The target is a type II toxin-antitoxin system HicA family toxin.

Target sequence: MSKLPIISGQECVRALQRLGYTISRQKGSHIRMRHESRPPVTVPDHNELDRGTLRAIIRQAKLSVDEFVDML

Starting antibody Fv, numbered sequentially along each chain: VH: QVQLVQSGAEVKKPGASVKVSCKASGYTSTFALVHWVRQAPGQGLEWMGRIDPLNGYTKYAPRLQDRVTMTRDTSTSTVYMELSSLRSEDTAVYYCARYDFPSIFTEIDELYWGQGTTVTVSS VL: DVVMTQSPLSLPVTLGQPASISCKSSQSRRASLLRRLLNWFQQRPGQSPRRLIYKASNRDSGVPDRFSGSGSGTDFTLKISRVEAEDVGVYYCMQDLHFPPTFGQGTRLEIK

Structure prediction before any mutation:
């Protein structure tokens, strides 16, 4: 059973940046991120991300939960 | 330019606690983490932990997690590091270091350091 | 914890001559990411540390171009092309890939 911590959108952005993502734009509370070899993702800039949303972002980035959590 | 000012030197006895402050002034990014790093006399650098100054989320070095607590006060732009159950080997200079990481509106990738706080633990 | 091994630990250098400092990580897991999360710091006598190099090869602002960083995998190098008197101090590499972040033991650069 994988357990994701409760994190903010900013913490999610930071973890993705450490994995090589860059911010391409921000529209309101949504941050679009790009990677040279992984699919783009969009991260809500909320104080607390819904865990379902976080799992969807990790899946879109083609990361395992462990790969993502290691970068927190 | 961000400046970090730490609280003054402390002398403590074994078993006591110490709380060191780190106040930020100047322009501050919401994309930031504040790290604490210590250096025993004549020794290298040891990472202690970090805090997100916006939401207070922390992560601590495993060796210290039972004794260290980091907090922040957003109204004064100050973070705190408290180390309990002090031992003589905790004698060190304690540094705060603020990392502002890039956003689309700022290309800041900057690391700012406090001046250091000497904590001496002696019987 | 990941051990970052620096070599040499003591580096006496004649003014104007080059200096080179090696840093090696004990952990090869996901080493292709390490260069993105490998930093070099300088600590002059009596001062706070200062970041010199981030992402293995990017000079921080205000760092003279005589400093350069290189490396990949688990092996990294800091070079000073021509040592100046103000370069005296201790140099640390640091990895921020594997939690917790860890520093090398430091290399003391001295003018002989």
């Amino acid at each position: 059973m994988s357990k994701l911590p409760i994190i903010s959108g900013q913490e999610c952005v930071r973890a993705l940046q450490r994995l090589g993502y860059t911010i391409s734009r921000q529209k309101g509370s949504h941050i679009r991120m790009r990677h040279e070899s992984r699919p783009p993702v969009t991260v809500p800039d909320h104080n607390e991300l819904d865990r379902g949303t976080l799992r969807a972002i990790i899946r879109q980035a083609k990361l395992s939960v462990d790969e993502f959590v290691d970068m927190l | 330019q961000v400046q970090l000012v730490q609280s003054g030197a402390e002398v403590k006895k074994p078993g006591a606690s110490v709380k060191v402050s780190c106040k930020a002034s100047g322009y501050t990014s919401t994309f930031a983490l504040v790290h604490w790093v210590r250096q025993a006399p004549g020794q290298g650098l040891e990472w202690m932990g970090r805090i997100d100054p916006l939401n207070g989320y922390t992560k601590y070095a495993p060796r210290l997690q039972d004794r260290v607590t980091m907090t922040r006060d957003t109204s004064t732009s100050t973070v705190y590091m408290e180390l309990s159950s002090l031992r003589s080997e905790d004698t060190a200079v304690y540094y705060c270091a603020r990392y502002d990481f890039p956003s689309i509106f700022t290309e800041i990738d900057e690391l700012y350091w406090g001046q250091g706080t000497t904590v001496t633990v002696s019987s | 914890d990941v051990v970052m091994t620096q070599s040499p630990l003591s580096l006496p250098v004649t003014l104007g001559q080059p200096a080179s400092i090696s840093c090696k990580s004990s952990q090869s897991r996901r080493a292709s990411l390490l260069r993105r999360l490998l930093n070099w710091f300088q600590q002059r006598p009596g001062q706070s540390p200062r970041r010199l190099i981030y992402k293995a090869s990017n000079r921080d602002s205000g760092v003279p171009d005589r400093f350069s960083g290189s490396g990949s995998g688990t092996d990294f190098t800091l070079k000073i092309s021509r040592v100046e008197a103000e370069d005296v101090g201790v140099y640390y590499c640091m990895q921020d890939l594997h939690f917790p972040p860890t520093f090398g033991q430091g290399t003391r650069l001295e003018i002989k």

All structures and outcomes here are computed rather than measured, so real binding may differ.

Trial 1 changes VH F to W at position 101 and F to H at position 105. Predicted binding is reduced. In the starting design, F101 rests against target R14 and F105 grazes target Q26. The variant cannot be placed reliably on the target, so contacts cannot show which mutation is responsible. The starting design remains the incumbent.

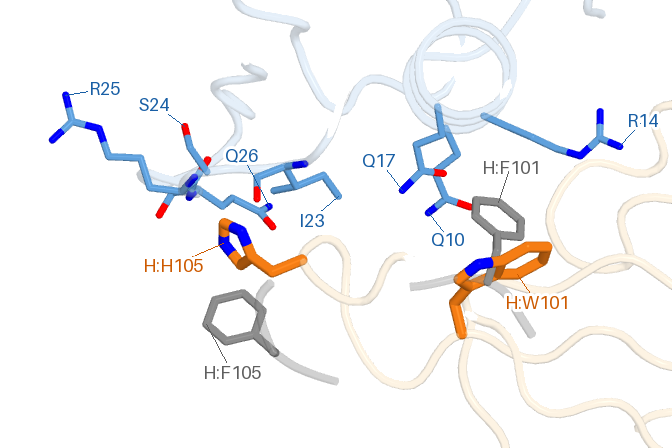
VH F to W at 101 and F to H at 105, overlaid on the earlier pose near target R14 and Q26, with old side chains gray, new ones orange and target residues blue. In every panel, a dashed line is a polar contact in that particular model; a bond that most other predictions lack is treated as absent in the text.

Trial 2 pairs VH F to Y at position 101 with VL R to Q at position 29. The pair is predicted to be tolerated, with no clear gain. Y101 lies against target R14 as phenylalanine does, suggesting that the hydroxyl adds little, and neither residue at VL 29 steadily touches the target. The incumbent stays.

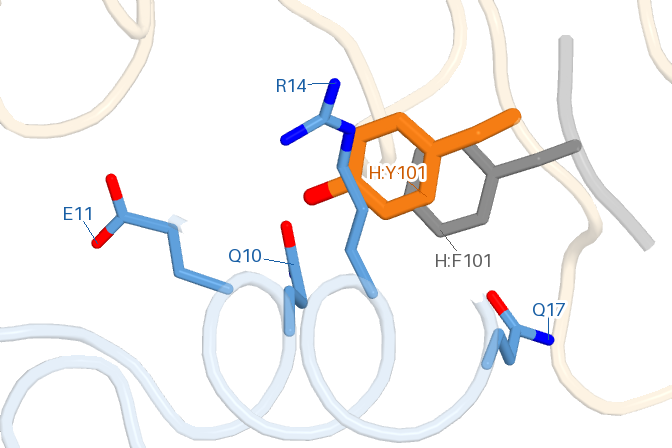
VH F to Y at 101, beside target R14 and Q17.

In trial 3, VH takes F to G at position 31 and R to K at position 50. Predicted affinity decreases, and neither is kept. F31 covers target Q10 and V13, while R50 hydrogen-bonds to the backbone of target L72. Glycine removes the ring and lysine offers fewer hydrogen-bonding options; either could matter, but the variant's placement is uncertain.

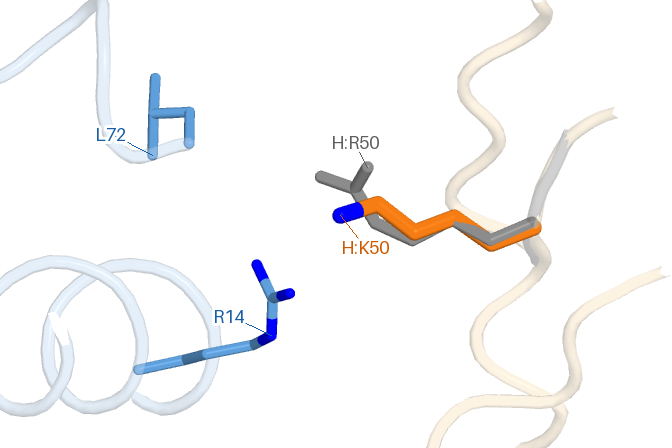
VH R to K at 50, overlaid on the earlier pose near target R14 and L72.

Trial 4 makes two VL mutations, R to Y at position 36 and D to W at position 96. Together they are predicted to be damaging. The incumbent's R36 contacts target G20, and D96 holds target R18 through a salt bridge and a backbone hydrogen bond. Losing that charge pair is a plausible cost, though there is no dependable model of the variant complex. Both mutations are dropped.

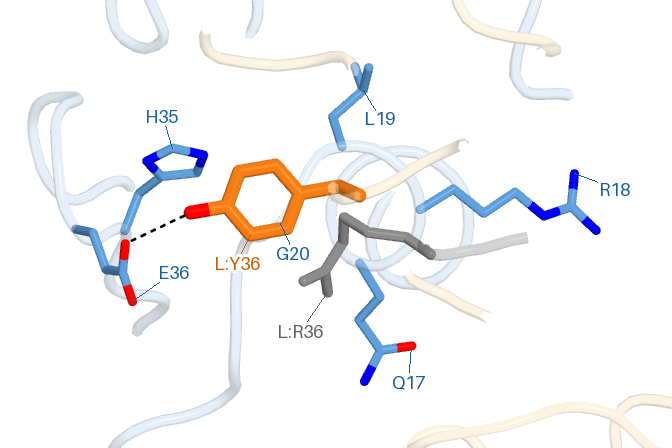
VL R to Y at 36, with target Q17, R18, L19 and G20.

Trial 5 is VH Y to T at position 57, and predicted binding is improved. The tyrosine leans against target E11, whereas threonine hydrogen-bonds to it. In this pose, a small hydroxyl side chain probably suits the carboxylate better than a ring does. This variant becomes the incumbent.

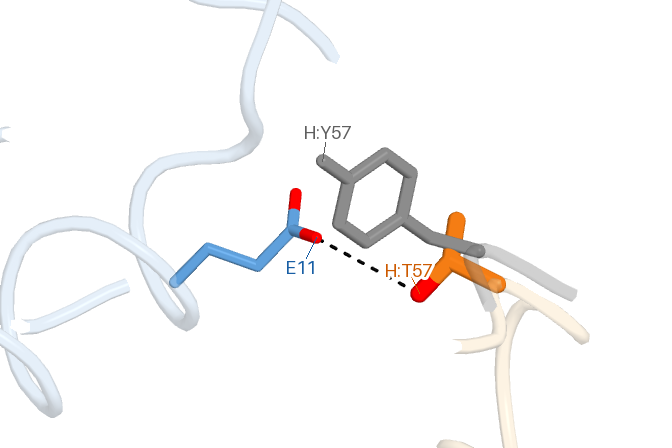
VH Y to T at 57, next to target E11.

Trial 6 combines VH F to Y at position 31 with P to L at position 102. Predicted affinity increases, and both carry forward. The binder shifts, with residue 31 moving from target Q10 to E11 and R14. L102 has no stable contact, whereas P102 makes a backbone hydrogen bond to target Q17.

Elsewhere in VH, K59 trades its bond to target L72 for a salt bridge with target D70, and I104 gains target Q10 and V13. L33 loses contact with target R14, but R50 also escapes that residue's like charge. The benefit may lie in this overall reseating, and neither mutation can be credited alone.

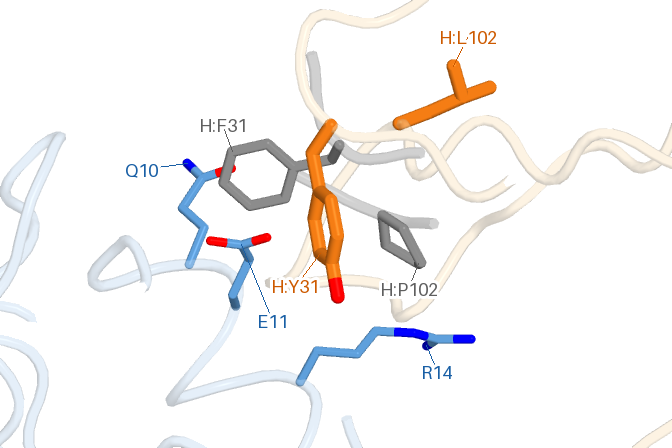
VH F to Y at 31 and P to L at 102 near target Q10, E11 and R14, with the old binder overlaid on the new pose.

Trial 7 changes VH T to Y at position 57 and F to Y at position 105. The combination is predicted to be advantageous and becomes the incumbent. After the shift, T57 has no steady partner, while tyrosine reaches target P5 and L72, so the preference at 57 may depend on the pose. Y105 keeps the ring's contact with target I23 and adds a hydrogen bond to target Q26. VH N55 also gains a bond to the backbone of target I6, and VL F99 meets target D70.

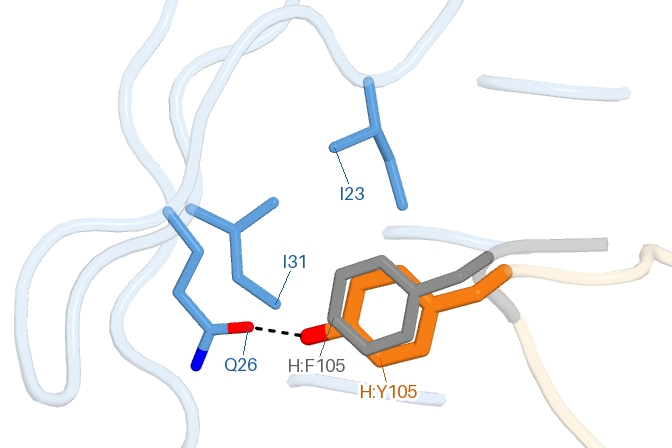
VH F to Y at 105, with target I23, Q26 and I31.

Trial 8 tests VH F to W at position 101 alone. Predicted binding is reduced, so F101 stays. Both rings sit against target R14, and the contacts do not explain the difference. With tyrosine tolerated in trial 2, the larger indole may simply fit less well.

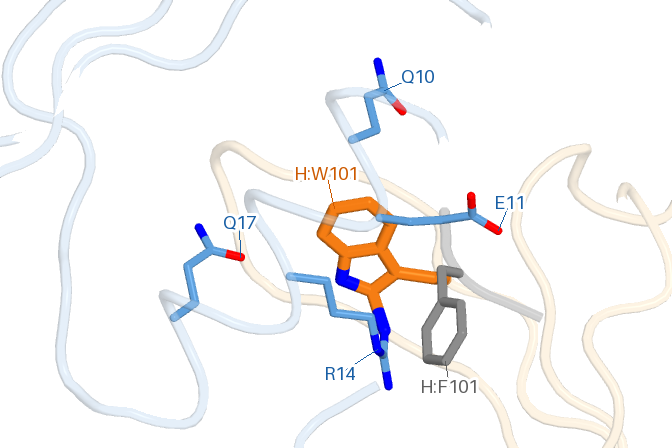
VH F to W at 101, among target Q10, E11, R14 and Q17.

Trial 9 brings VH L to D at position 33 and R to M at position 50. Predicted affinity decreases sharply. In the incumbent, which is retained, VH L33 brushes target R14 and L72, and R50 hydrogen-bonds to the backbone of target V69 and L72. Methionine cannot donate those bonds, and aspartate may be poorly accommodated beside a leucine. Both explanations are tentative, since the variant finds no convincing pose.

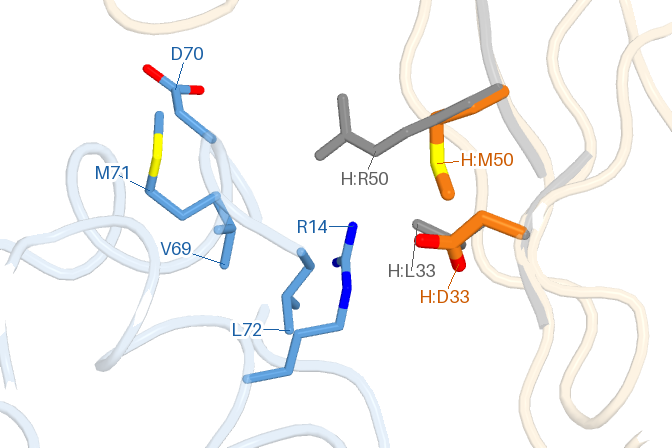
VH L to D at 33 and R to M at 50, overlaid on the earlier pose near target R14, V69 and L72.

Trial 10, VH Y to I at position 105, is predicted to be severely damaging and is discarded. Y105 both lies against target I23 and hydrogen-bonds to target Q26. The variant's binding mode is unresolved, but isoleucine has neither ring nor hydroxyl, suggesting that hydrophobicity alone is insufficient here.

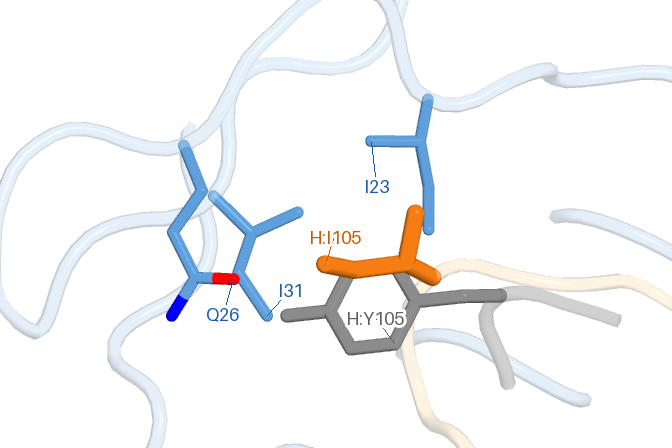
VH Y to I at 105, beside target I23, Q26 and I31.

Trial 11 is VL L to I at position 97. Predicted binding is greatly reduced, and leucine stays. L97 only skims target M71, and the variant cannot be positioned with confidence, so the contacts do not account for so large an effect. Branching closer to the backbone might disturb CDR-L3.

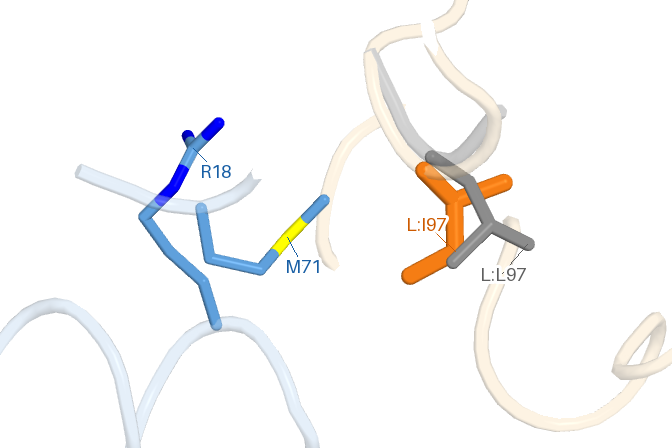
VL L to I at 97, overlaid on the earlier pose near target R18 and M71.

In trial 12, VH receives F to W at position 101 and L to P at position 102. Predicted affinity decreases steeply, leaving the incumbent in place. Residue 101 still meets target R14 and residue 102 still lacks a steady partner, but the binder moves. VH Y31 loses target E11, Y57 loses target L72, and N55 switches from target I6 to E11. The drop exceeds that of W101 alone, so proline probably adds a cost, perhaps by constraining the loop.

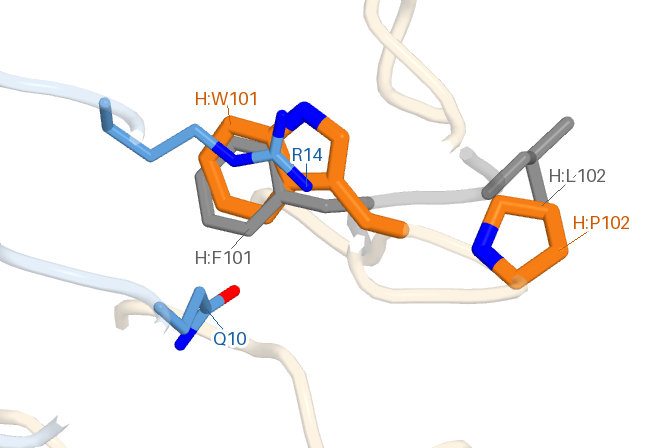
VH F to W at 101 and L to P at 102 near target Q10 and R14, with the old binder overlaid on the new pose.

Trial 13 introduces VH D to N at position 52 and L to N at position 54. Predicted binding is improved, giving a new incumbent. D52 puts a negative charge near target E11, whereas the similarly sized, neutral N52 hydrogen-bonds to it. That is the likeliest explanation, since residue 54 has no lasting contact either way, though the mutations are not tested separately. VH L33 also gains contact with target L72, while VH E107 loses a hydrogen bond to target Q17.

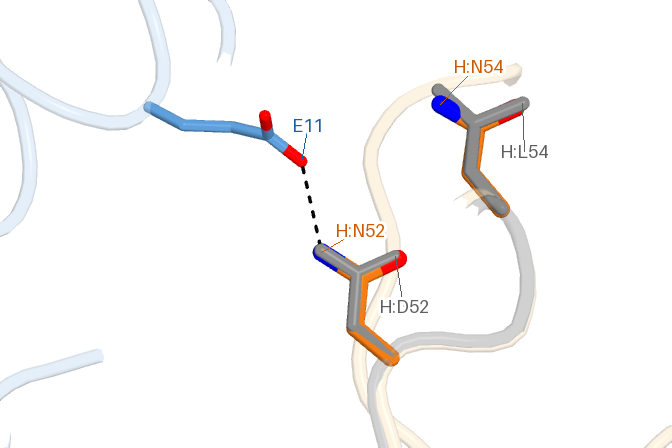
VH D to N at 52 and L to N at 54, with target E11.

Trial 14 changes VH Y to K at position 31 and R to V at position 50. The pair is predicted to be highly damaging and is not kept. As the pose shifts, K31 forms a salt bridge with target D45 in place of the ring's contacts with target E11 and R14. V50 loses arginine's bonds to the backbone of target D70 and L72, and VH K59 loses its salt bridge. New contacts from VH N52 and N55 apparently cannot make up for releasing the target's C-terminal end.

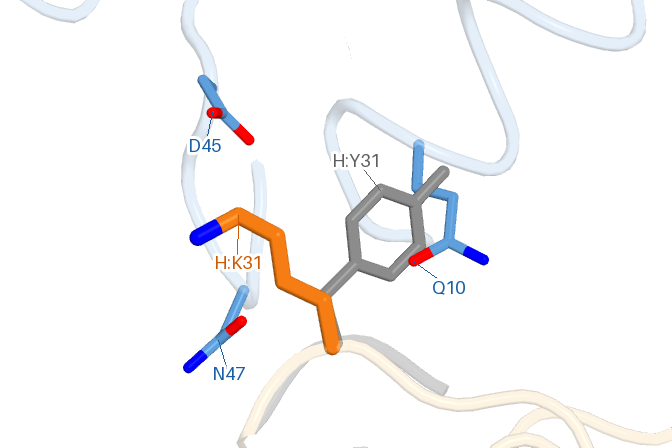
VH Y to K at 31 near target Q10, D45 and N47, with the old binder overlaid on the new pose.

Trial 15 pairs VH Y to M at position 57 with I to T at position 104. Predicted affinity decreases greatly, and the incumbent stands. M57 keeps target P5 but misses target L72. I104 nestles among target Q10, V13 and I23 and makes a backbone hydrogen bond to target Q17, while T104 only hydrogen-bonds to Q10. VH Y105 also loses its bond to target Q26. The new polar contact seems a poor exchange for the lost packing.

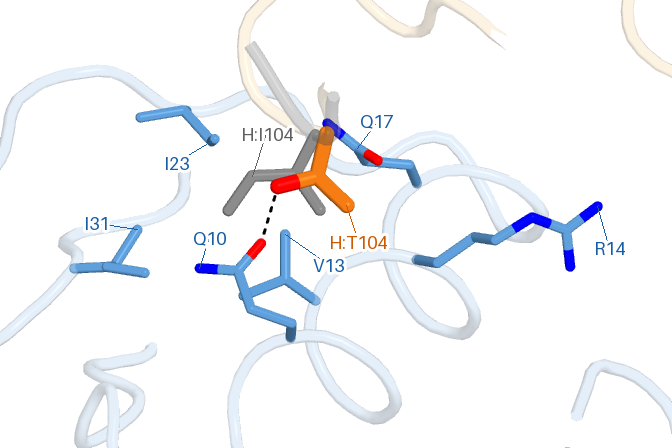
VH I to T at 104, among target Q10, V13, Q17 and I23.

The best design overall is the trial 13 variant, with a confidently modelled interface and predicted binding far better than the start's. It differs from the start only in VH, carrying Y31, N52, N54, L102 and Y105.

Final design: VH: QVQLVQSGAEVKKPGASVKVSCKASGYTSTYALVHWVRQAPGQGLEWMGRINPNNGYTKYAPRLQDRVTMTRDTSTSTVYMELSSLRSEDTAVYYCARYDFLSIYTEIDELYWGQGTTVTVSS VL: DVVMTQSPLSLPVTLGQPASISCKSSQSRRASLLRRLLNWFQQRPGQSPRRLIYKASNRDSGVPDRFSGSGSGTDFTLKISRVEAEDVGVYYCMQDLHFPPTFGQGTRLEIK

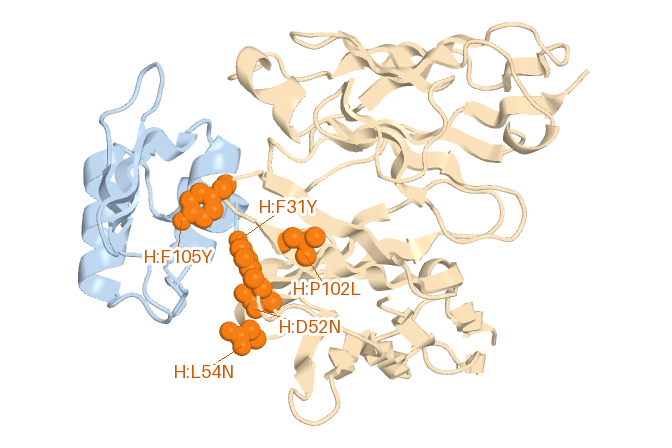
The whole final complex, with the target pale blue, the binder pale orange and side chains that differ from the start as orange spheres.

Against the target's E11 and R14, the predictions favor aromatic rings at VH 31 and 101 (tyrosine at 31, phenylalanine or tyrosine at 101) and a neutral hydrogen-bond donor at VH 52. Around target V13, I23 and Q26, they favor hydrophobic isoleucine at VH 104 and tyrosine's ring and hydroxyl at VH 105. The target's C-terminal end is held by VH R50 bonding to its backbone, VH K59 pairing with target D70 and, in the final pose, VH Y57 spanning target P5 and L72. VL D96 supplies an acidic partner for target R18.

The single mutations argue against tryptophan at VH 101 and isoleucine at VH 105 or VL 97. Less directly, the paired mutations suggest avoiding negative charge beside target E11, proline at VH 102, a small polar residue at VH 104, and the loss of VH R50 or VL D96.